The starting design was an antibody Fv modelled against a calcium-binding protein from Chloroflexota, where it lay across a largely helical surface of hydrophobic and acidic residues.

Target: MKPIPEDKAREERIGEITADANDIEEIMMGWFAYLDDSIVFPFEAECIEQEQISPLRKGEKVTALELLSEEDSRNDFFVLIEWSGRKMGVPLAQLKPLKVSKETKQAIEDWQYWKARGYEF

Starting design: VH: EVQLVQSGAEVKKPGESLKISCKGSGYNLDNEFIGWVRQMPGKGLEWMGMIFPGFGITRYSPSFQGQVTISADKSITTAYLQWSSLKASDTAMYYCARLAKFRKTGALDPWGQGTLVTVSS VL: DIVMTQTPLSSPVTLGQPASISCRSSQSIVEDSIFNTLSWLQQRPGQPPRLLIYKISNRFSGVPDRFSGSGAGTDFTLKISRVEAEDVGVYYCMQRVGTKVTFGGGTKVEIK

Here is the predicted structure of the unmutated complex.
Amino acid sequence: MKPIPEDKAREERIGEITADANDIEEIMMGWFAYLDDSIVFPFEAECIEQEQISPLRKGEKVTALELLSEEDSRNDFFVLIEWSGRKMGVPLAQLKPLKVSKETKQAIEDWQYWKARGYEF
Amino acid sequence: EVQLVQSGAEVKKPGESLKISCKGSGYNLDNEFIGWVRQMPGKGLEWMGMIFPGFGITRYSPSFQGQVTISADKSITTAYLQWSSLKASDTAMYYCARLAKFRKTGALDPWGQGTLVTVSS
Amino acid sequence: DIVMTQTPLSSPVTLGQPASISCRSSQSIVEDSIFNTLSWLQQRPGQPPRLLIYKISNRFSGVPDRFSGSGAGTDFTLKISRVEAEDVGVYYCMQRVGTKVTFGGGTKVEIK
């Protein structure tokens, strides 16, 4: 699958996010700091992409509750959601935020861009 | 409101081990960066390093790499600074401080009250 | 590695007169950076440091308006418009880049 086209503004933010990072853990910490700082919970979201680790299907609506920070997150960022009265962790990248601030939307889209570009920790 | 309370003053001999603590309240330790700062008698502030308990990640200033151990226990919201073998040159005041989110202050606030460590024969 | 240079090392000041403290960084701070910023701390005698100014010029809660921060690029200034007895102490600039923190060497303000 070809990487999506480069976005100059997102690449500049990614440059700041990963500035002075010398290893995978520092890159991951930079991203976590940015996402945790920029995303305001709770927010309503819609699943835009199926993932093998997640039961959500495209079009399903959920409430995102918090950014997860567990060590076992498969080198990905997960959010705790409420879905049909149940709580579970799902990949942040599969969620499109609805009616959120500009800053929250930008942060989630920047992470989706990173994943879509095929960048790795 | 976040508060940081440190363990009490210590008087030790060279070669002894020591573990001092910084207990937080009013916050989720998983989502906070906690740093340690040394101040030798009559001297300025020195950054020692930090921990992000959520990913279990520590980072040390080069001067302190291999000299101390920074750790945390999320279940009791406590960060630690530890020496396996103290030296007289470790005599100093030690502070913990939260490295606040960039969206907030982006600075060190709050600070613990400090733990005085005296190492002498 | 970032180097922060503070001047003067000591600033004896007559009560009611201004004080000015300079901080120079080896790494420039880009305006509107979300990961690189400069702060000022105050440490009164016998006390832990406390935050005075964050993001170059914003006063922290409870800090009197006689304290002001300014600067850009590599050069930053903390000013006390009229020094009071309670302002005695050591002042530190601090640069944060991501999770890395660097302190200036400190400036002692005292009443002469």

Numbering is sequential along each chain. Heavy-chain F33, M50, F52, F55 and I57 covered the hydrophobic patch around target M28, M29, F32 and A33. Heavy-chain R59 formed salt bridges with target D23, E25 and E26, while CDR-H3 met target D36 and D37 and CDR-L1 lay against target E16, I17 and Y34. All structures and binding outcomes here were predicted by computation, and none was measured. Each variant was compared with its parent, the best design up to that point.

Heavy-chain F55Y with heavy-chain R103K was predicted to weaken binding. The phenylalanine had nestled among target M28, F32, S69, E70 and F77, and the arginine had hydrogen-bonded to target D37. The variant could not be placed reliably on the target. A hydroxyl may be costly to bury in that partly hydrophobic pocket, but the pair did not separate the two effects.

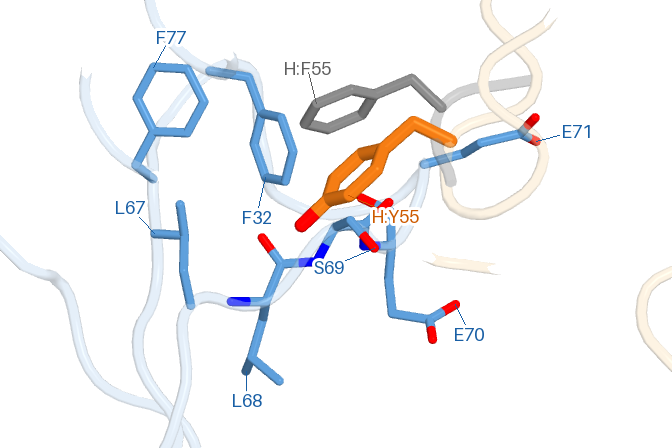
Heavy-chain F55Y laid onto the parent's pose near target F32, S69, E70 and F77, with the old side chain gray, the new one orange and target residues blue. Only one of the repeated predictions is pictured each time, with dashes for its possible hydrogen bonds; the description keeps to bonds found in a majority of the models.

Heavy-chain R103M with light-chain V97E was expected to reduce affinity. Methionine removed a positive charge beside target D37, and glutamate added a negative one where valine had grazed target D20. No dependable pose emerged, although both changes plausibly made the binder a poorer electrostatic match for an acidic surface.

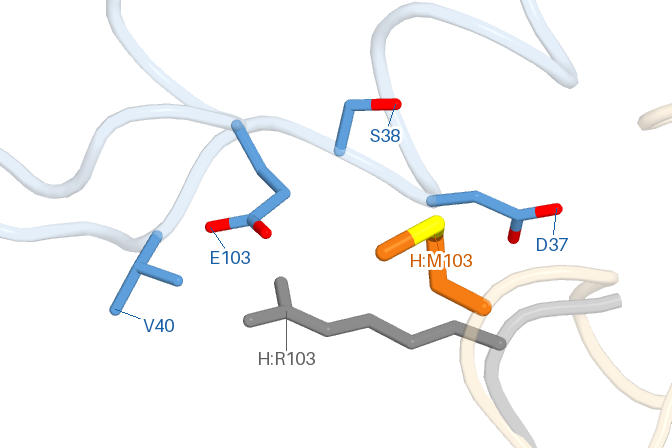
Heavy-chain R103M with target D37, S38, V40 and E103.

On its own, heavy-chain R103Y was predicted to destabilize the complex. Arginine had rested against target D37 and hydrogen-bonded to its backbone, whereas the tyrosine variant's placement was uncertain. A rigid, neutral ring probably substituted poorly for a flexible cation at this acidic edge.

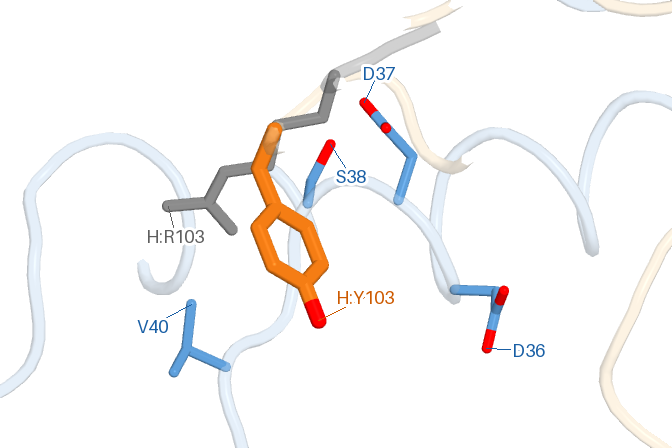
Heavy-chain R103Y beside target D36, D37, S38 and V40.

With heavy-chain F102L and light-chain K100E, predicted binding was reduced. The original residues had only brushed target D37 and D20, respectively, and the variant had no trustworthy pose, so contacts explained little. Reversing a charge near target D20 may have introduced repulsion, but that mutation was not tested alone.

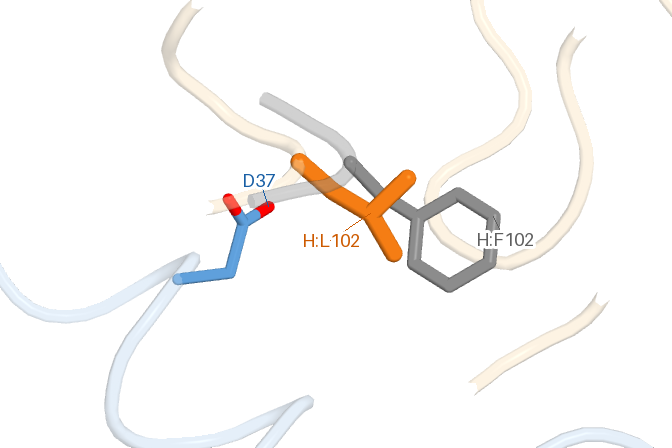
Heavy-chain F102L next to target D37.

Light-chain S33N and F35N together left predicted binding about unchanged. The serine's hydrogen bond to target E16 disappeared, and the ring's packing against target E16, I17 and Y34 gave way to a hydrogen bond from asparagine to the backbone of target A19. Elsewhere, light-chain I34 reached target I17, while heavy-chain M50 lost target M29. Gains and losses apparently balanced, and the parent was retained.

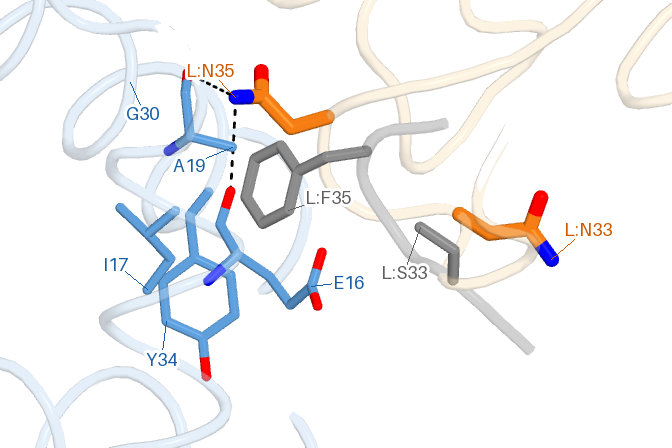
Light-chain F35N and S33N among target E16, I17, A19 and Y34.

Heavy-chain F33G was predicted to diminish binding. This CDR-H1 ring had lain against target A33, and without it no reliable arrangement was found. Glycine likely left a gap over the hydrophobic patch and may also have loosened the loop.

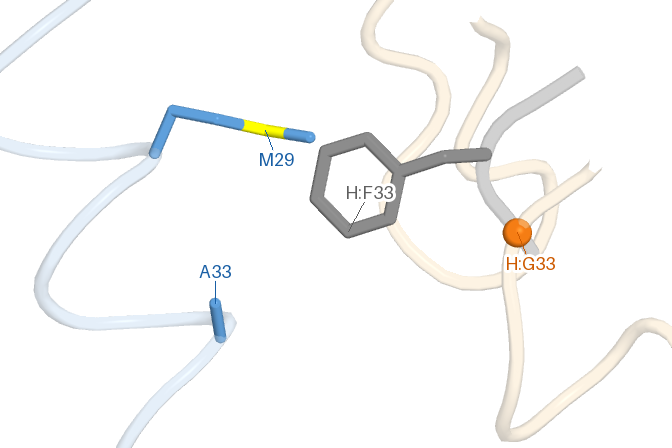
Heavy-chain F33G with target M29 and A33.

Reduced affinity was expected for heavy-chain K101N. The lysine had lain along target D36 and formed a salt bridge with it. Asparagine is shorter and neutral, so the loss of that ion pair was a reasonable explanation, though the variant's own contacts could not be established.

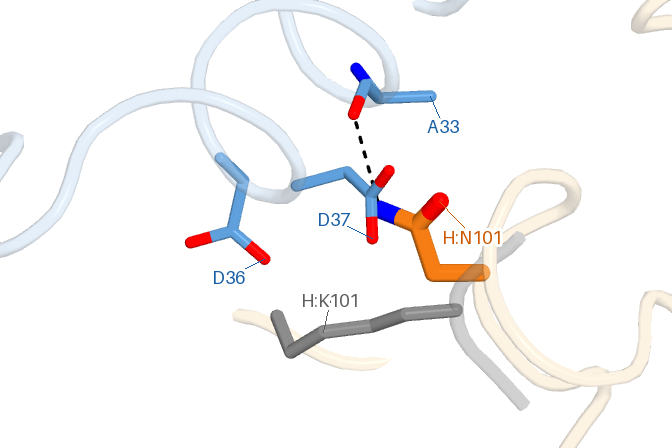
Heavy-chain K101N near target A33, D36 and D37.

Heavy-chain D30N with light-chain F35L was predicted to strengthen binding. The aspartate had skimmed target S69, and its replacement made no lasting contact. Leucine kept the packing against target I17 and Y34, added target A33, and hydrogen-bonded through its backbone to target E16. Light-chain T99 and K100 also settled against target M29 and D20, respectively, and heavy-chain R103 gained a hydrogen bond to the backbone of target D36. Better seating of the light chain, one less negative charge, or both could have helped. Both mutations were carried into the new parent.

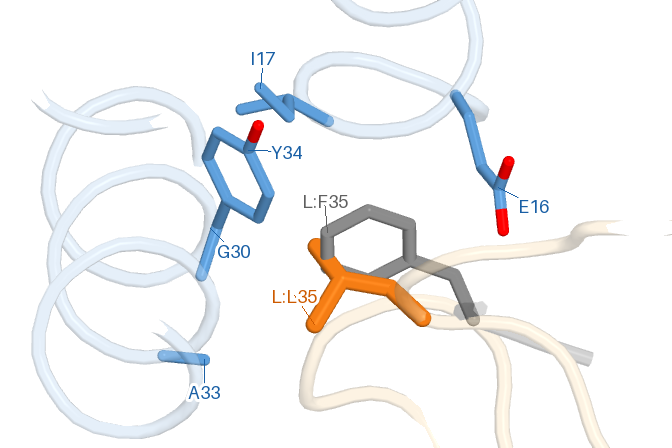
Light-chain F35L among target E16, I17, A33 and Y34.

Combining heavy-chain F102K with light-chain I34P was predicted to destabilize the complex. Lysine preserved the backbone hydrogen bond to target D37 and added packing there. Proline still touched target R13 and Y34 but gave up isoleucine's contacts with target E16 and I17, including a backbone hydrogen bond to E16 that proline, lacking an amide hydrogen, cannot donate. Heavy-chain R59 also lost its salt bridge to target E26, and heavy-chain R103 its packing against target D37. Proline was a plausible cause, but its effect was not isolated.

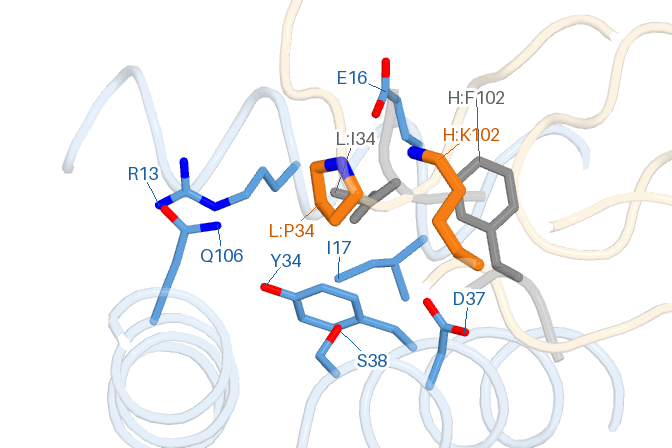
Light-chain I34P and heavy-chain F102K with target R13, E16, I17, Y34 and D37.

Light-chain L35K was expected to reduce affinity. Lysine lay against target E16 and hydrogen-bonded to the backbones of target E16 and A19, abandoning leucine's packing with target I17, A33 and Y34. The contacts recently gained by heavy-chain R103 and light-chain T99 and K100 vanished too. Even on an acidic target, a positive charge seemed a poor trade for covering this nonpolar spot.

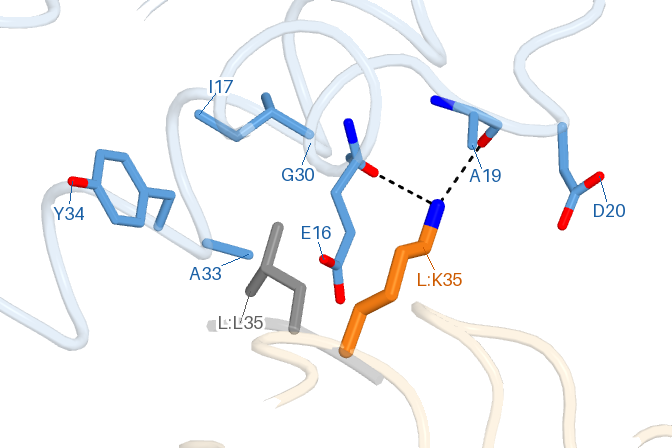
Light-chain L35K near target E16, I17, A19, A33 and Y34.

For light-chain I34D, predicted binding was sharply reduced. Isoleucine had fitted against target R13, E16, I17 and Y34, and the variant yielded no credible pose. Aspartate probably carried a double cost, removing hydrophobic surface while bringing a carboxylate close to target E16.

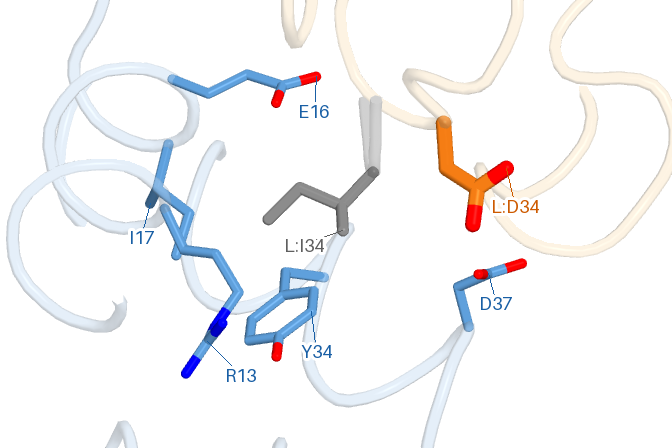
Light-chain I34D laid onto the parent's pose beside target R13, E16, I17 and Y34.

Heavy-chain F102Y with light-chain V97L made little difference to predicted binding. Tyrosine kept the hydrogen bond to target D37, which came from the binder's backbone and so needed no particular ring. Leucine retained valine's contact with target A19 and extended to target E16, without evident benefit. Neither mutation was kept.

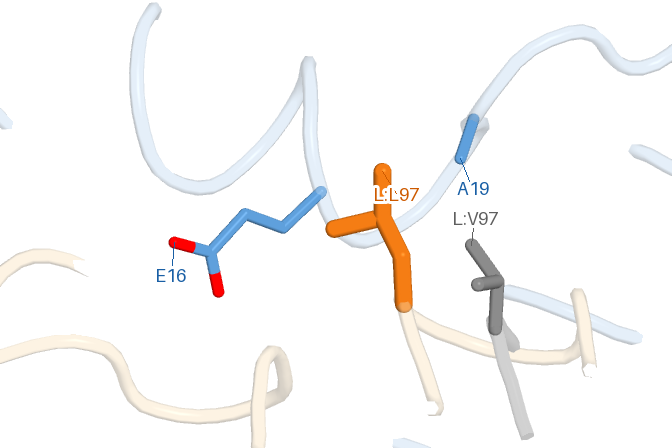
Light-chain V97L with target E16 and A19.

When heavy-chain F102Y was paired with heavy-chain N31D, predicted binding was again essentially unchanged. The backbone hydrogen bond to target D37 persisted, and aspartate, like asparagine, scarcely reached target S69. An added negative charge was perhaps tolerable because it sat at the fringe of the interface. The parent stayed the same.

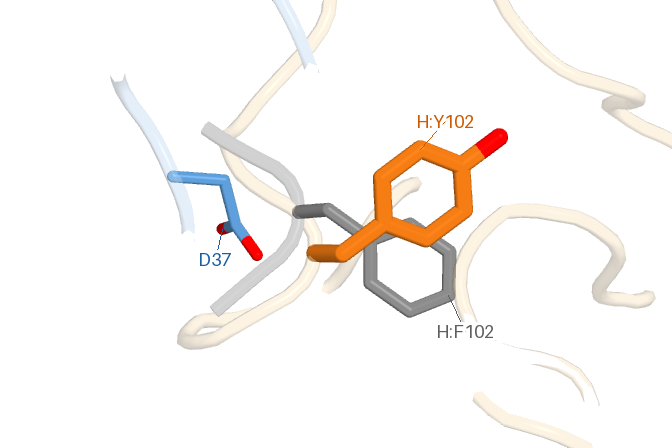
Heavy-chain F102Y beside target D37.

Heavy-chain R103K, this time alone, was predicted to boost binding, and the variant became the parent. Lysine kept the packing against target D37 and the hydrogen bond from its own backbone, but lost arginine's bonds to the backbones of target D36 and D37. Light-chain N36 meanwhile gained contact with target E16. These contacts did not clearly explain the gain, though lysine may have supplied the same charge in a more easily fitted shape. The result cast suspicion on heavy-chain F55Y in the first variant, albeit with a different parent.

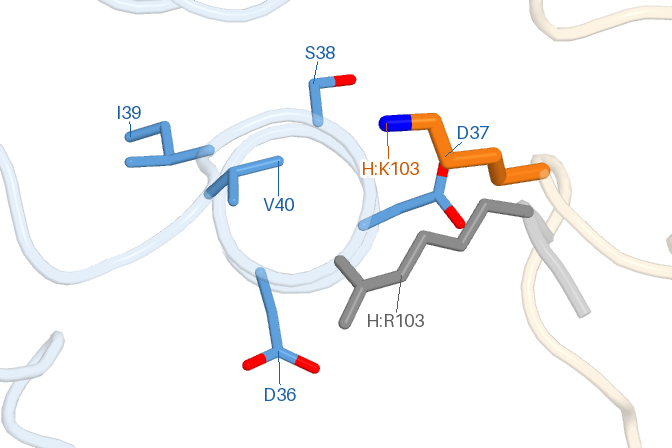
Heavy-chain R103K near target D36, D37, S38 and V40.

Light-chain L35F with light-chain G98L was expected to enhance affinity, and both were kept. The pose shifted. The restored phenylalanine lay against target I17, G30 and A33, where leucine had engaged target E16, I17 and Y34. Light-chain L98 exchanged glycine's backbone hydrogen bond with target E16 for packing against target E26 and G30. Heavy-chain N31 gained contacts with target F32 and S69, and heavy-chain F52 reached target S69. In return, heavy-chain F33 left target A33, and heavy-chain R59 lost its packing against target E26 and a hydrogen bond to the backbone of target A19. A glycine leaves a helix surface exposed, so covering target G30 with large nonpolar groups may have helped, but neither mutation could be credited alone.

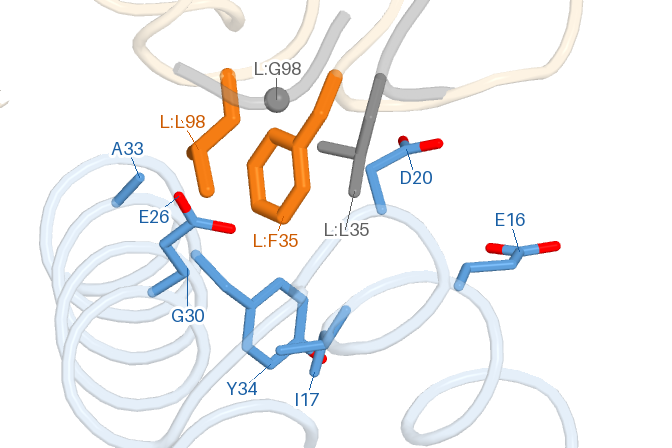
Light-chain L35F and G98L, with the old binder laid onto the new pose, among target I17, E26, G30 and A33.

This last variant was the best overall, with a confidently modelled interface and predicted binding far stronger than at the start. Its net mutations were heavy-chain D30N, heavy-chain R103K and light-chain G98L.

Final design: VH: EVQLVQSGAEVKKPGESLKISCKGSGYNLNNEFIGWVRQMPGKGLEWMGMIFPGFGITRYSPSFQGQVTISADKSITTAYLQWSSLKASDTAMYYCARLAKFKKTGALDPWGQGTLVTVSS VL: DIVMTQTPLSSPVTLGQPASISCRSSQSIVEDSIFNTLSWLQQRPGQPPRLLIYKISNRFSGVPDRFSGSGAGTDFTLKISRVEAEDVGVYYCMQRVLTKVTFGGGTKVEIK

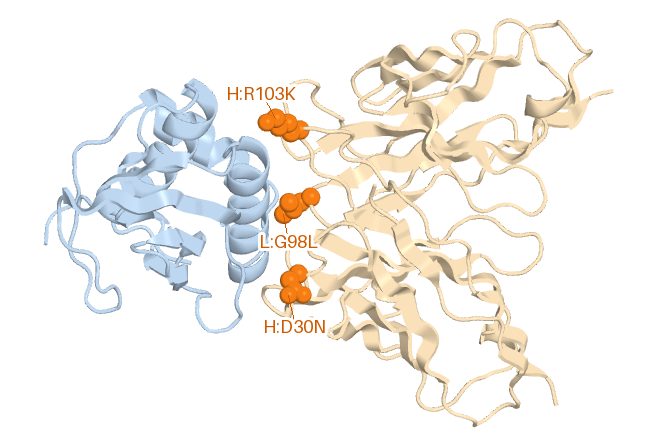
The whole final complex, with the target pale blue, the binder pale orange and side chains that differ from the start as orange spheres.

Against this target, the predictions favored a hydrophobic center flanked by well-placed positive charges. In the final model, aromatic heavy-chain F33, F52 and F55 surrounded target F32, and heavy-chain I57 and light-chain T99 covered target M29. Nonpolar light-chain I34, F35 and L98 extended that cover over target I17, G30 and A33, although light-chain position 35 also accepted leucine or asparagine in paired mutations. At the acidic edges, heavy-chain R59 paired with target D23, E25 and E26, and heavy-chain K101 with target D36. Heavy-chain position 103 did best as lysine, which held target D37 and finally formed a salt bridge with target E103.

The predictions argued against removing the ring at heavy-chain 33, neutralizing heavy-chain 101 or 103, or placing aspartate at light-chain 34 or lysine at light-chain 35. On the weaker evidence of paired mutations, they also disfavored proline at light-chain 34, tyrosine at heavy-chain 55 and new glutamates near target D20.